Biochemist: The target is a DUF6894 domain-containing protein from Alphaproteobacteria.

Target sequence: MAHFYFHIRREETLFEDRRGGEFPDVEAVWVWAESDARAMIREGQISGPVEAWWTEICDTTGGLVATLPFVGVLN

Starting nanobody sequence: QVQLQESGGGLVQAGDSLRLSCAASGRTSGILTMGWFRQAPGKEREFVAASGGTTVYGDSVKGRFTISRNNAKNTVYLQMNSLKPEDTAVYYCVASSLLLYQGLDAPSAYQYWGQGTQVTVSS

Co-folded model of the target and the binder:
Amino acid sequence: MAHFYFHIRREETLFEDRRGGEFPDVEAVWVWAESDARAMIREGQISGPVEAWWTEICDTTGGLVATLPFVGVLN
Amino acid sequence: QVQLQESGGGLVQAGDSLRLSCAASGRTSGILTMGWFRQAPGKEREFVAASGGTTVYGDSVKGRFTISRNNAKNTVYLQMNSLKPEDTAVYYCVASSLLLYQGLDAPSAYQYWGQGTQVTVSS
Repeated sequence: MAHFYFHIRREETLFEDRRGGEFPDVEAVWVWAESDARAMIREGQISGPVEAWWTEICDTTGGLVATLPFVGVLN
Repeated sequence: QVQLQESGGGLVQAGDSLRLSCAASGRTSGILTMGWFRQAPGKEREFVAASGGTTVYGDSVKGRFTISRNNAKNTVYLQMNSLKPEDTAVYYCVASSLLLYQGLDAPSAYQYWGQGTQVTVSS
């Protein structure tokens, strides 16, 4: 189990995740991040083109571990 | 659903070169990191190389192997030069839906795994 933060980025603007969560592996991280992004889109929580949005996944040191573009969760 | 198919394995002599290919099929638009692991008989899986948010090589292959991609074909390649008997293994293509910047050498970072292609290097 490791702790990750899921910040939301729109171009230059950062919406910080101060809580994060515990995850056993990258598959669990991806499942959560994809679900969160889909929910944000579905609930109208994003503005402008979806191409301008992504999740930045960071460890407890603030190091960037991965990104997930919101376009990547569309069907 | 993403399927990975490796090709290009075979029997070669020490000092030879070999190029592996891995084609992704299915819902490939979400594949952002691709790479290679290998496993010799009786050993643990070993990280070889990956290309994501950065490119990383395993210590035992640095300077000899090169990973590259053709994004239009959803294909990753592993150019293996100066092959040694120690490179004998089954080589697995791997892929992740995340664009990885760290942990590219961890098997748990990869959602999709190919069936593997055998590389045998004789002296």

Structural biologist: Every structure here, and every gain, loss or neutral effect, is a computational estimate rather than a measurement.

Biochemist: Numbering each chain sequentially, could G103H in the binder's CDR3 loop boost binding?

Structural biologist: Yes, it is predicted to boost binding greatly. Glycine makes no steady contact, whereas histidine rests against V26 on a target helix, plausibly filling unused space. The binder's Q102 also gains a hydrogen bond to target D59, and its S108 engages target D25 and E27. This becomes the working design.

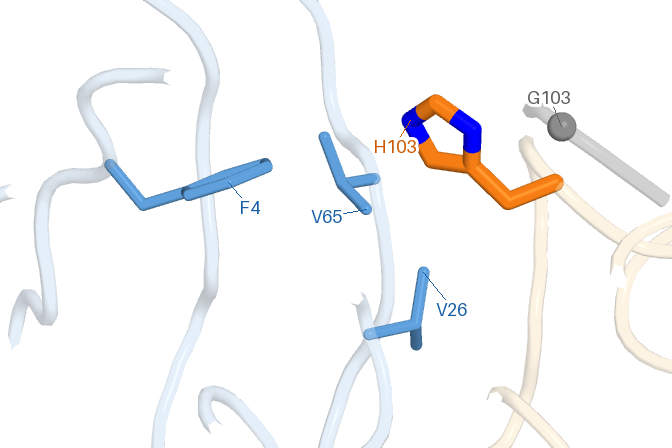
G103H beside target F4, V26 and V65, with the old side chain gray, the new one orange and target residues blue. In every panel, a dashed line is a polar contact in that particular model; some don't hold up in repeat predictions, and the text doesn't count them.

Biochemist: Could L99D give the binder a tighter hold?

Structural biologist: No, the predicted hold stays similar. Both residues make a backbone hydrogen bond with T67 on a target strand, which probably explains why the side chain matters little. Leucine stays.

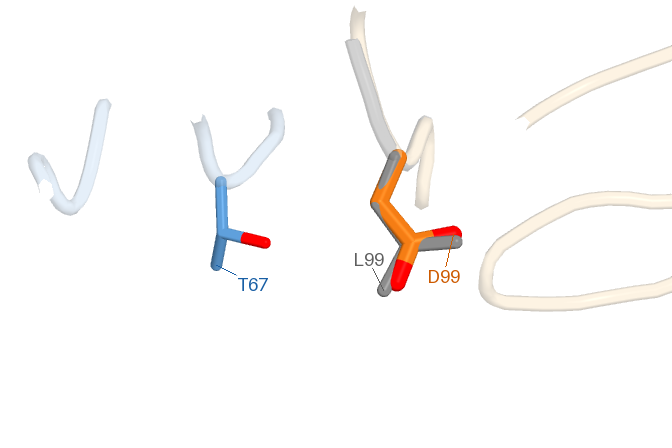
L99D beside target T67.

Biochemist: Does L98F render the binder less effective?

Structural biologist: No, it is predicted to bind more effectively. Leucine touches target W30, A66 and L68, and phenylalanine extends this to A33, E34 and I57. The larger ring seems to fill more of this mostly hydrophobic patch between helix and strands. Although the binder's S108 loses contacts, F98 joins the working design.

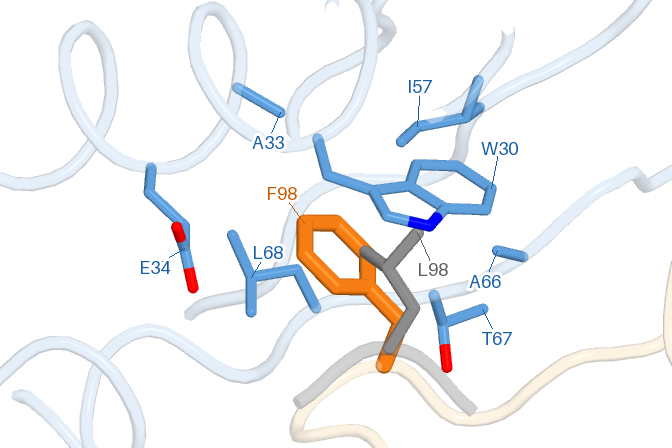
L98F among target W30, A33, E34, I57, A66 and L68.

Biochemist: How does Y101L affect recognition of the target?

Structural biologist: Predicted recognition suffers. Tyrosine lies across target L64, V65 and A66. Leucine keeps the backbone bond to V65 but misses A66, and the binder's neighbouring Q102 loses its bond to target D59. Hydrophobicity alone appears insufficient.

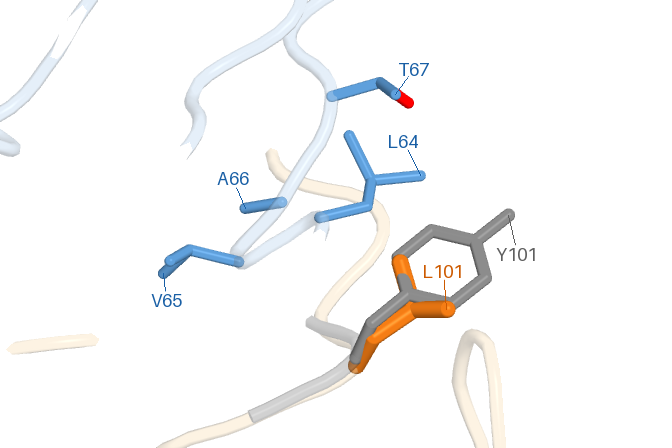
Y101L beside target L64, V65 and A66.

Biochemist: Could Y101Q strengthen binding?

Structural biologist: No, it is predicted to reduce binding. Glutamine also preserves the backbone bond, but packs only against target L64. A flexible polar chain probably covers this strand edge less well than a broad ring.

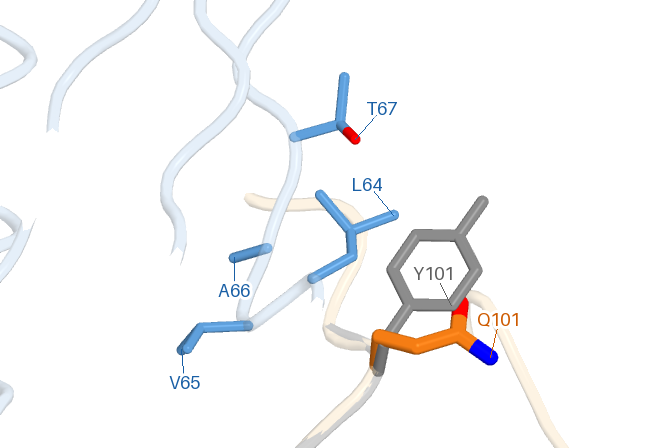
Y101Q beside target L64, V65 and A66.

Biochemist: Could Y101H tighten the hold?

Structural biologist: No, a looser hold is expected. Histidine keeps the backbone bond and offers a ring, yet it too packs only on target L64. Tyrosine's size may matter as well as its flatness, and it stays.

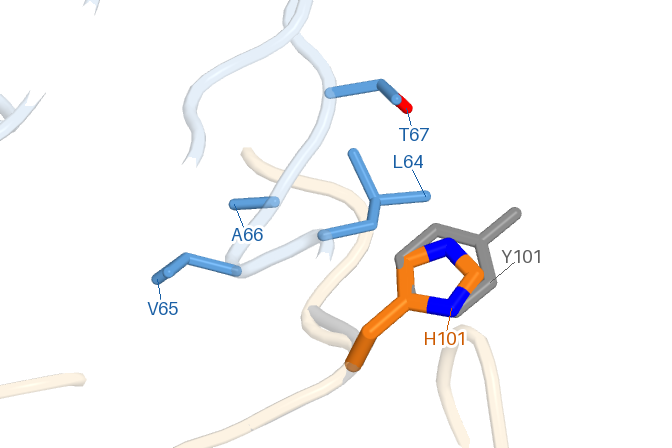
Y101H beside target L64, V65 and A66.

Biochemist: Does S97L make the binder less effective?

Structural biologist: No, it is modelled as about equally effective. Serine's hydrogen bond to target E34 gives way to packing against E34 and G72, apparently an even trade. The working design keeps serine.

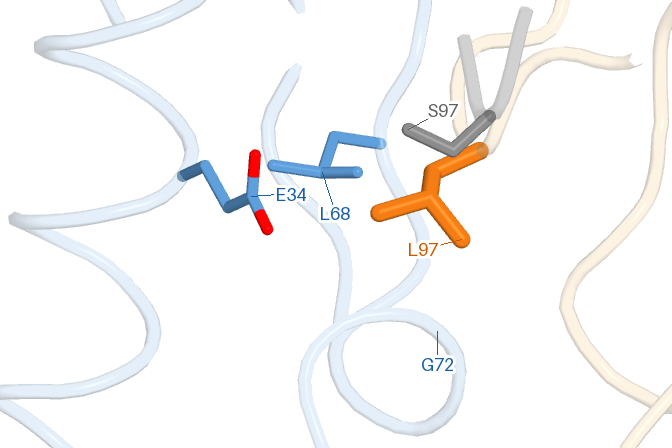
S97L beside target E34, L68 and G72.

Biochemist: What does Y101P do to recognition?

Structural biologist: Predicted recognition suffers badly, and no reliable bound arrangement emerges. Proline removes the aromatic ring, lacks an amide hydrogen and constrains the backbone, so it probably disrupts both packing and pairing at target V65.

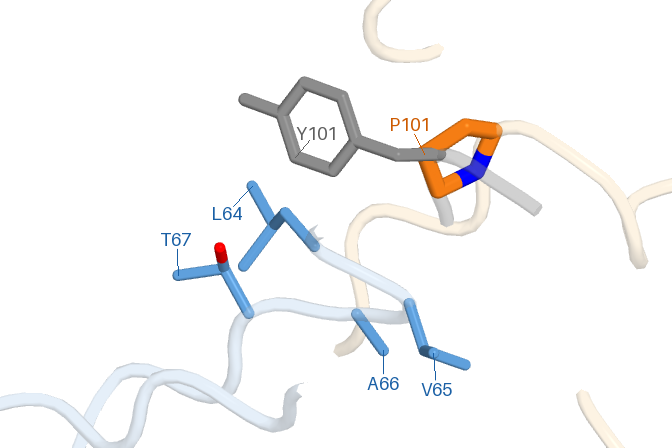
Y101P with target L64, V65, A66 and T67.

Biochemist: Could S108Y boost binding?

Structural biologist: No, it is expected to reduce binding sharply. Serine only grazes target V26, E27 and W30. Tyrosine packs against E27, but the binder's Q102 and A109 lose hydrogen bonds to target D59 and W30, respectively. The added bulk may displace the loop.

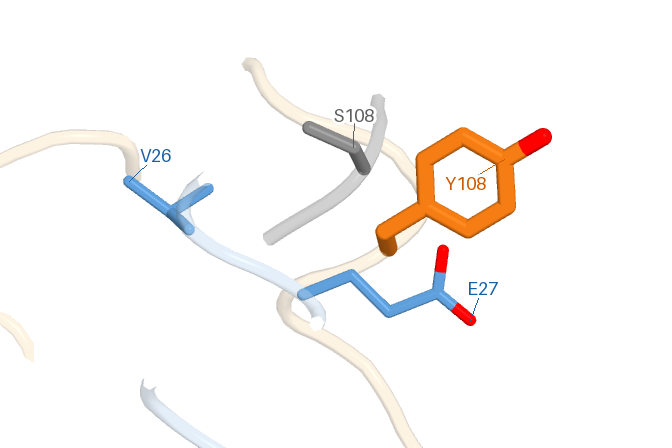
S108Y beside target V26 and E27.

Biochemist: Could F98L, Q102Y and H103G together give a tighter hold?

Structural biologist: No, the predicted hold is far looser, with no dependable placement on the target. These mutations shrink the side chain against target W30, remove the glutamine that bonds to D59 and strip the packing on V26. Their individual shares can't be separated.

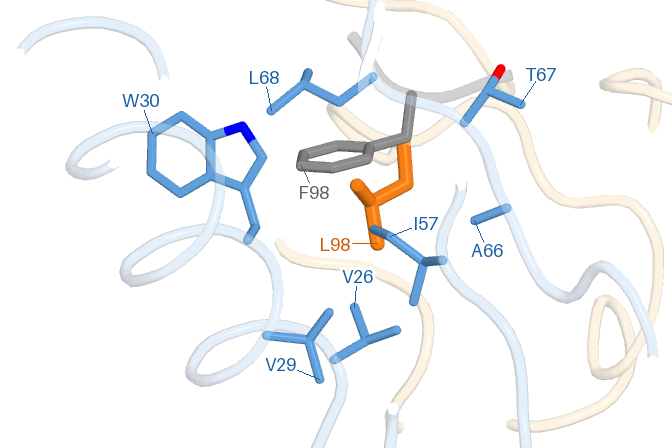
F98L among target W30, I57, A66 and L68.

Biochemist: Does H103K render the binder less effective?

Structural biologist: No, computed binding is about the same. Lysine also leans on target V26, presumably through its hydrocarbon stretch, so this contact seems not to require a ring. Histidine stays.

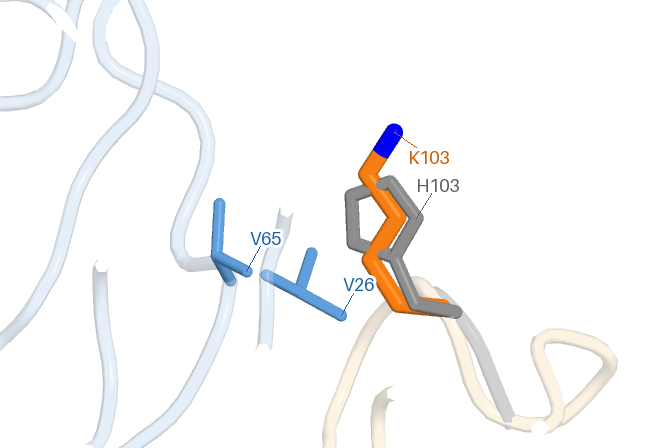
H103K beside target V26 and V65.

Biochemist: How do R27Y in CDR1, S97K and F98L together affect recognition?

Structural biologist: Predicted recognition improves. Tyrosine gives up arginine's hydrogen bonds to the target's C-terminal stretch and only brushes N75, but removes a positive charge near target R38. K97 trades serine's bond to target E34 for packing on W30, while L98 returns to its smaller footprint. The binder's S108 regains contact with target D25 and hydrogen-bonds to the backbone of V26 and E27. No single mutation can take the credit, and all three enter the working design.

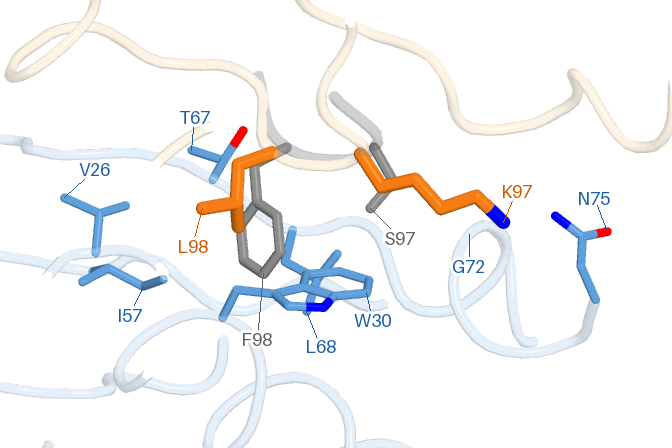
F98L and S97K near target W30, I57, L68 and G72.

Biochemist: Could K97W, L100V and Q111F boost binding?

Structural biologist: No, they are predicted to reduce it greatly. The binder's K97 and Q111 both rest on target W30, and neither aromatic replacement keeps that contact. V100, like leucine, hardly meets the target. The binder shifts and its Q102 loses the bond to target D59, though the responsible mutation is unclear.

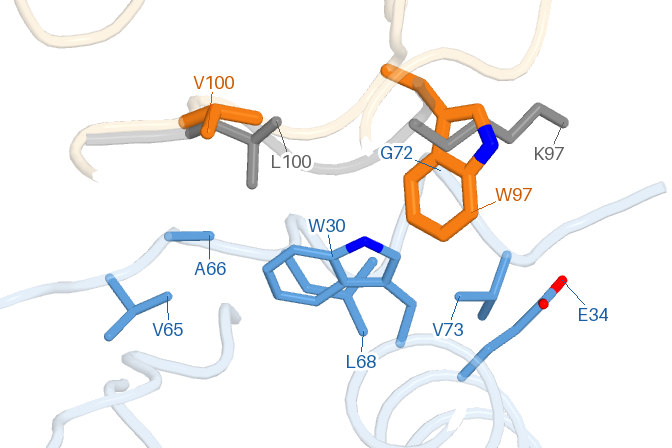
K97W and L100V near target W30, E34, V65 and A66.

Biochemist: Could L100P tighten the hold?

Structural biologist: No, the expected hold is much looser, and the binder finds no convincing position. Leucine only skims target V26, V65 and A66, so lost packing explains little. Proline more likely distorts the backbone between binder residues 99 and 101, which both pair with the target strand.

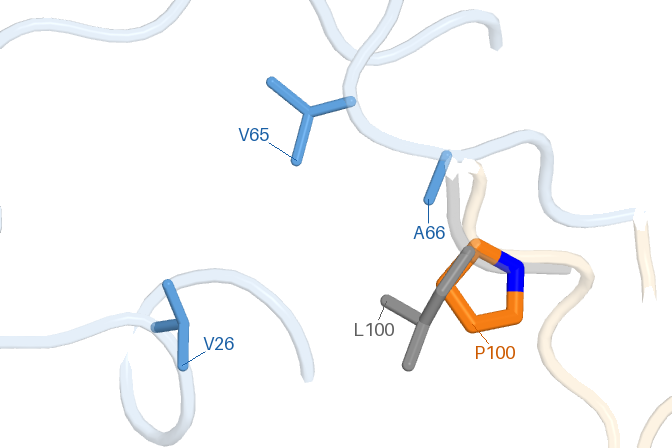
L100P with target V26, V65 and A66.

Biochemist: Do L99V, Q102E and S108V make the binder less effective?

Structural biologist: Yes, far less effective, by prediction. V99 keeps the backbone bond to target T67. E102 loses glutamine's hydrogen bonds to target D59 and L64 and puts a negative charge beside D59. V108 touches target E27 but loses serine's bonds to V26 and E27. Repulsion and lost bonds are plausible causes, but neither is isolated.

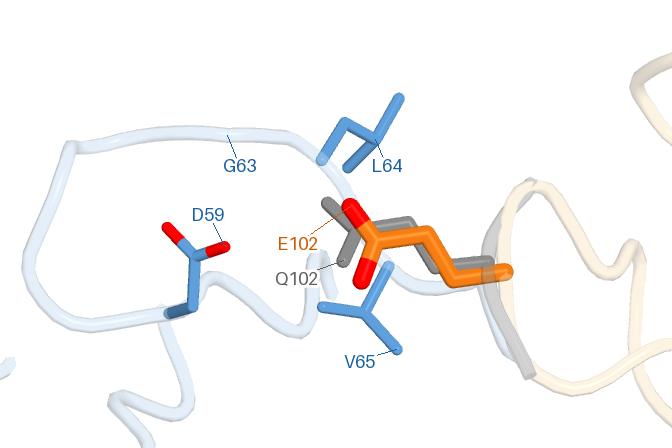
Q102E beside target D59, G63, L64 and V65.

Biochemist: What is the effect of L98V on recognition?

Structural biologist: Predicted recognition suffers. Valine still touches target W30, A66 and L68, so its partners alone don't explain this; the shorter chain may fit less snugly. The binder's K97 gains a salt bridge to target E34 but nears the positive R38, while its A109 and Q111 lose packing. Leucine stays.

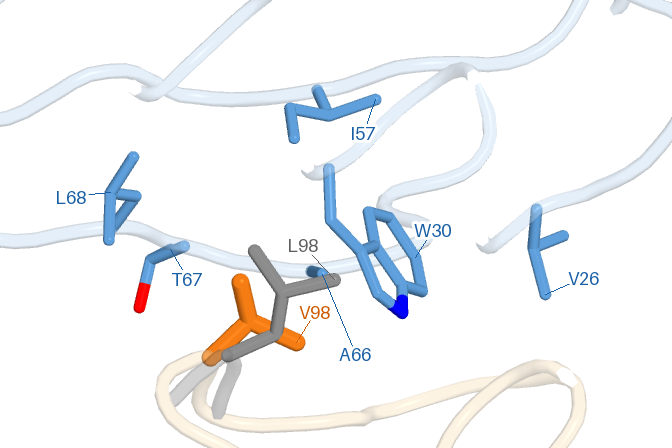
L98V among target W30, A66 and L68.

Biochemist: Could Q102Y, H103L and A109I strengthen binding?

Structural biologist: No, they are expected to weaken it severely. L103 and I109 keep contact with target V26 and add V65 and W30, respectively. However, Y102 lacks glutamine's side-chain bonds to target D59 and L64, and the binder's S108 loses its bonds to V26 and E27. Extra hydrophobic contact apparently fails to compensate, though the blame can't be apportioned.

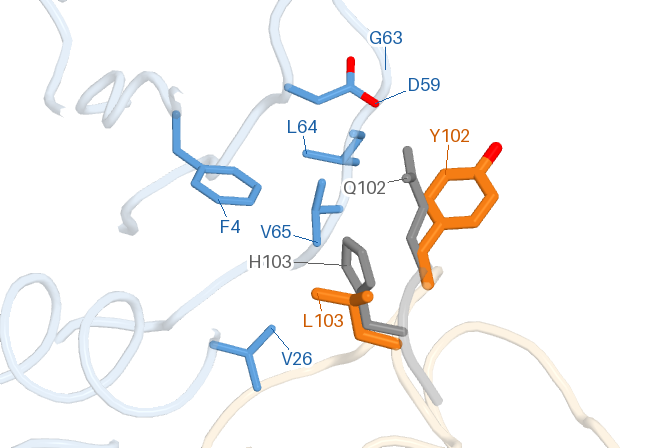
Q102Y and H103L near target V26, D59, L64 and V65.

Biochemist: Which design is best overall?

Structural biologist: The one carrying R27Y, S97K and G103H, with position 98 back to leucine. Its interface is confidently modelled, and it is predicted to bind far better than the start.

Final sequence: QVQLQESGGGLVQAGDSLRLSCAASGYTSGILTMGWFRQAPGKEREFVAASGGTTVYGDSVKGRFTISRNNAKNTVYLQMNSLKPEDTAVYYCVASKLLLYQHLDAPSAYQYWGQGTQVTVSS

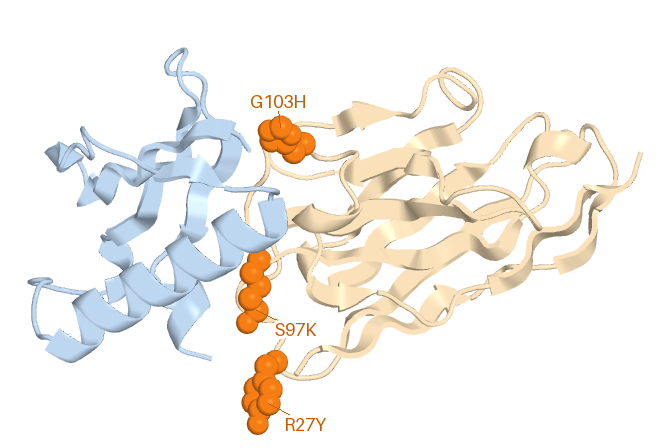
The final complex, with the target pale blue, the binder pale orange and side chains that differ from the start as orange spheres.

Biochemist: What does this target want from a binder?

Structural biologist: The predictions favor a CDR3 that pairs with the target strand, through binder residue 99 at T67 and residues 101 and 102 at V65, while covering the helix at V26 and W30.

On the binder, position 98 suits leucine or phenylalanine, and 101 prefers tyrosine to every replacement tried. Position 103 benefits from a side chain that reaches target V26, such as histidine or lysine. Q102 and a small S108 supply hydrogen bonds that appear worth keeping, while K97 and Q111 rest on target W30. Position 99 tolerates aspartate, and 97 has some latitude.

The predictions argue against proline at 100 or 101, valine at 98 and tyrosine at 108. Less certainly, because those mutations come in combinations, they also disfavor an acid or aromatic ring at 102, next to target D59.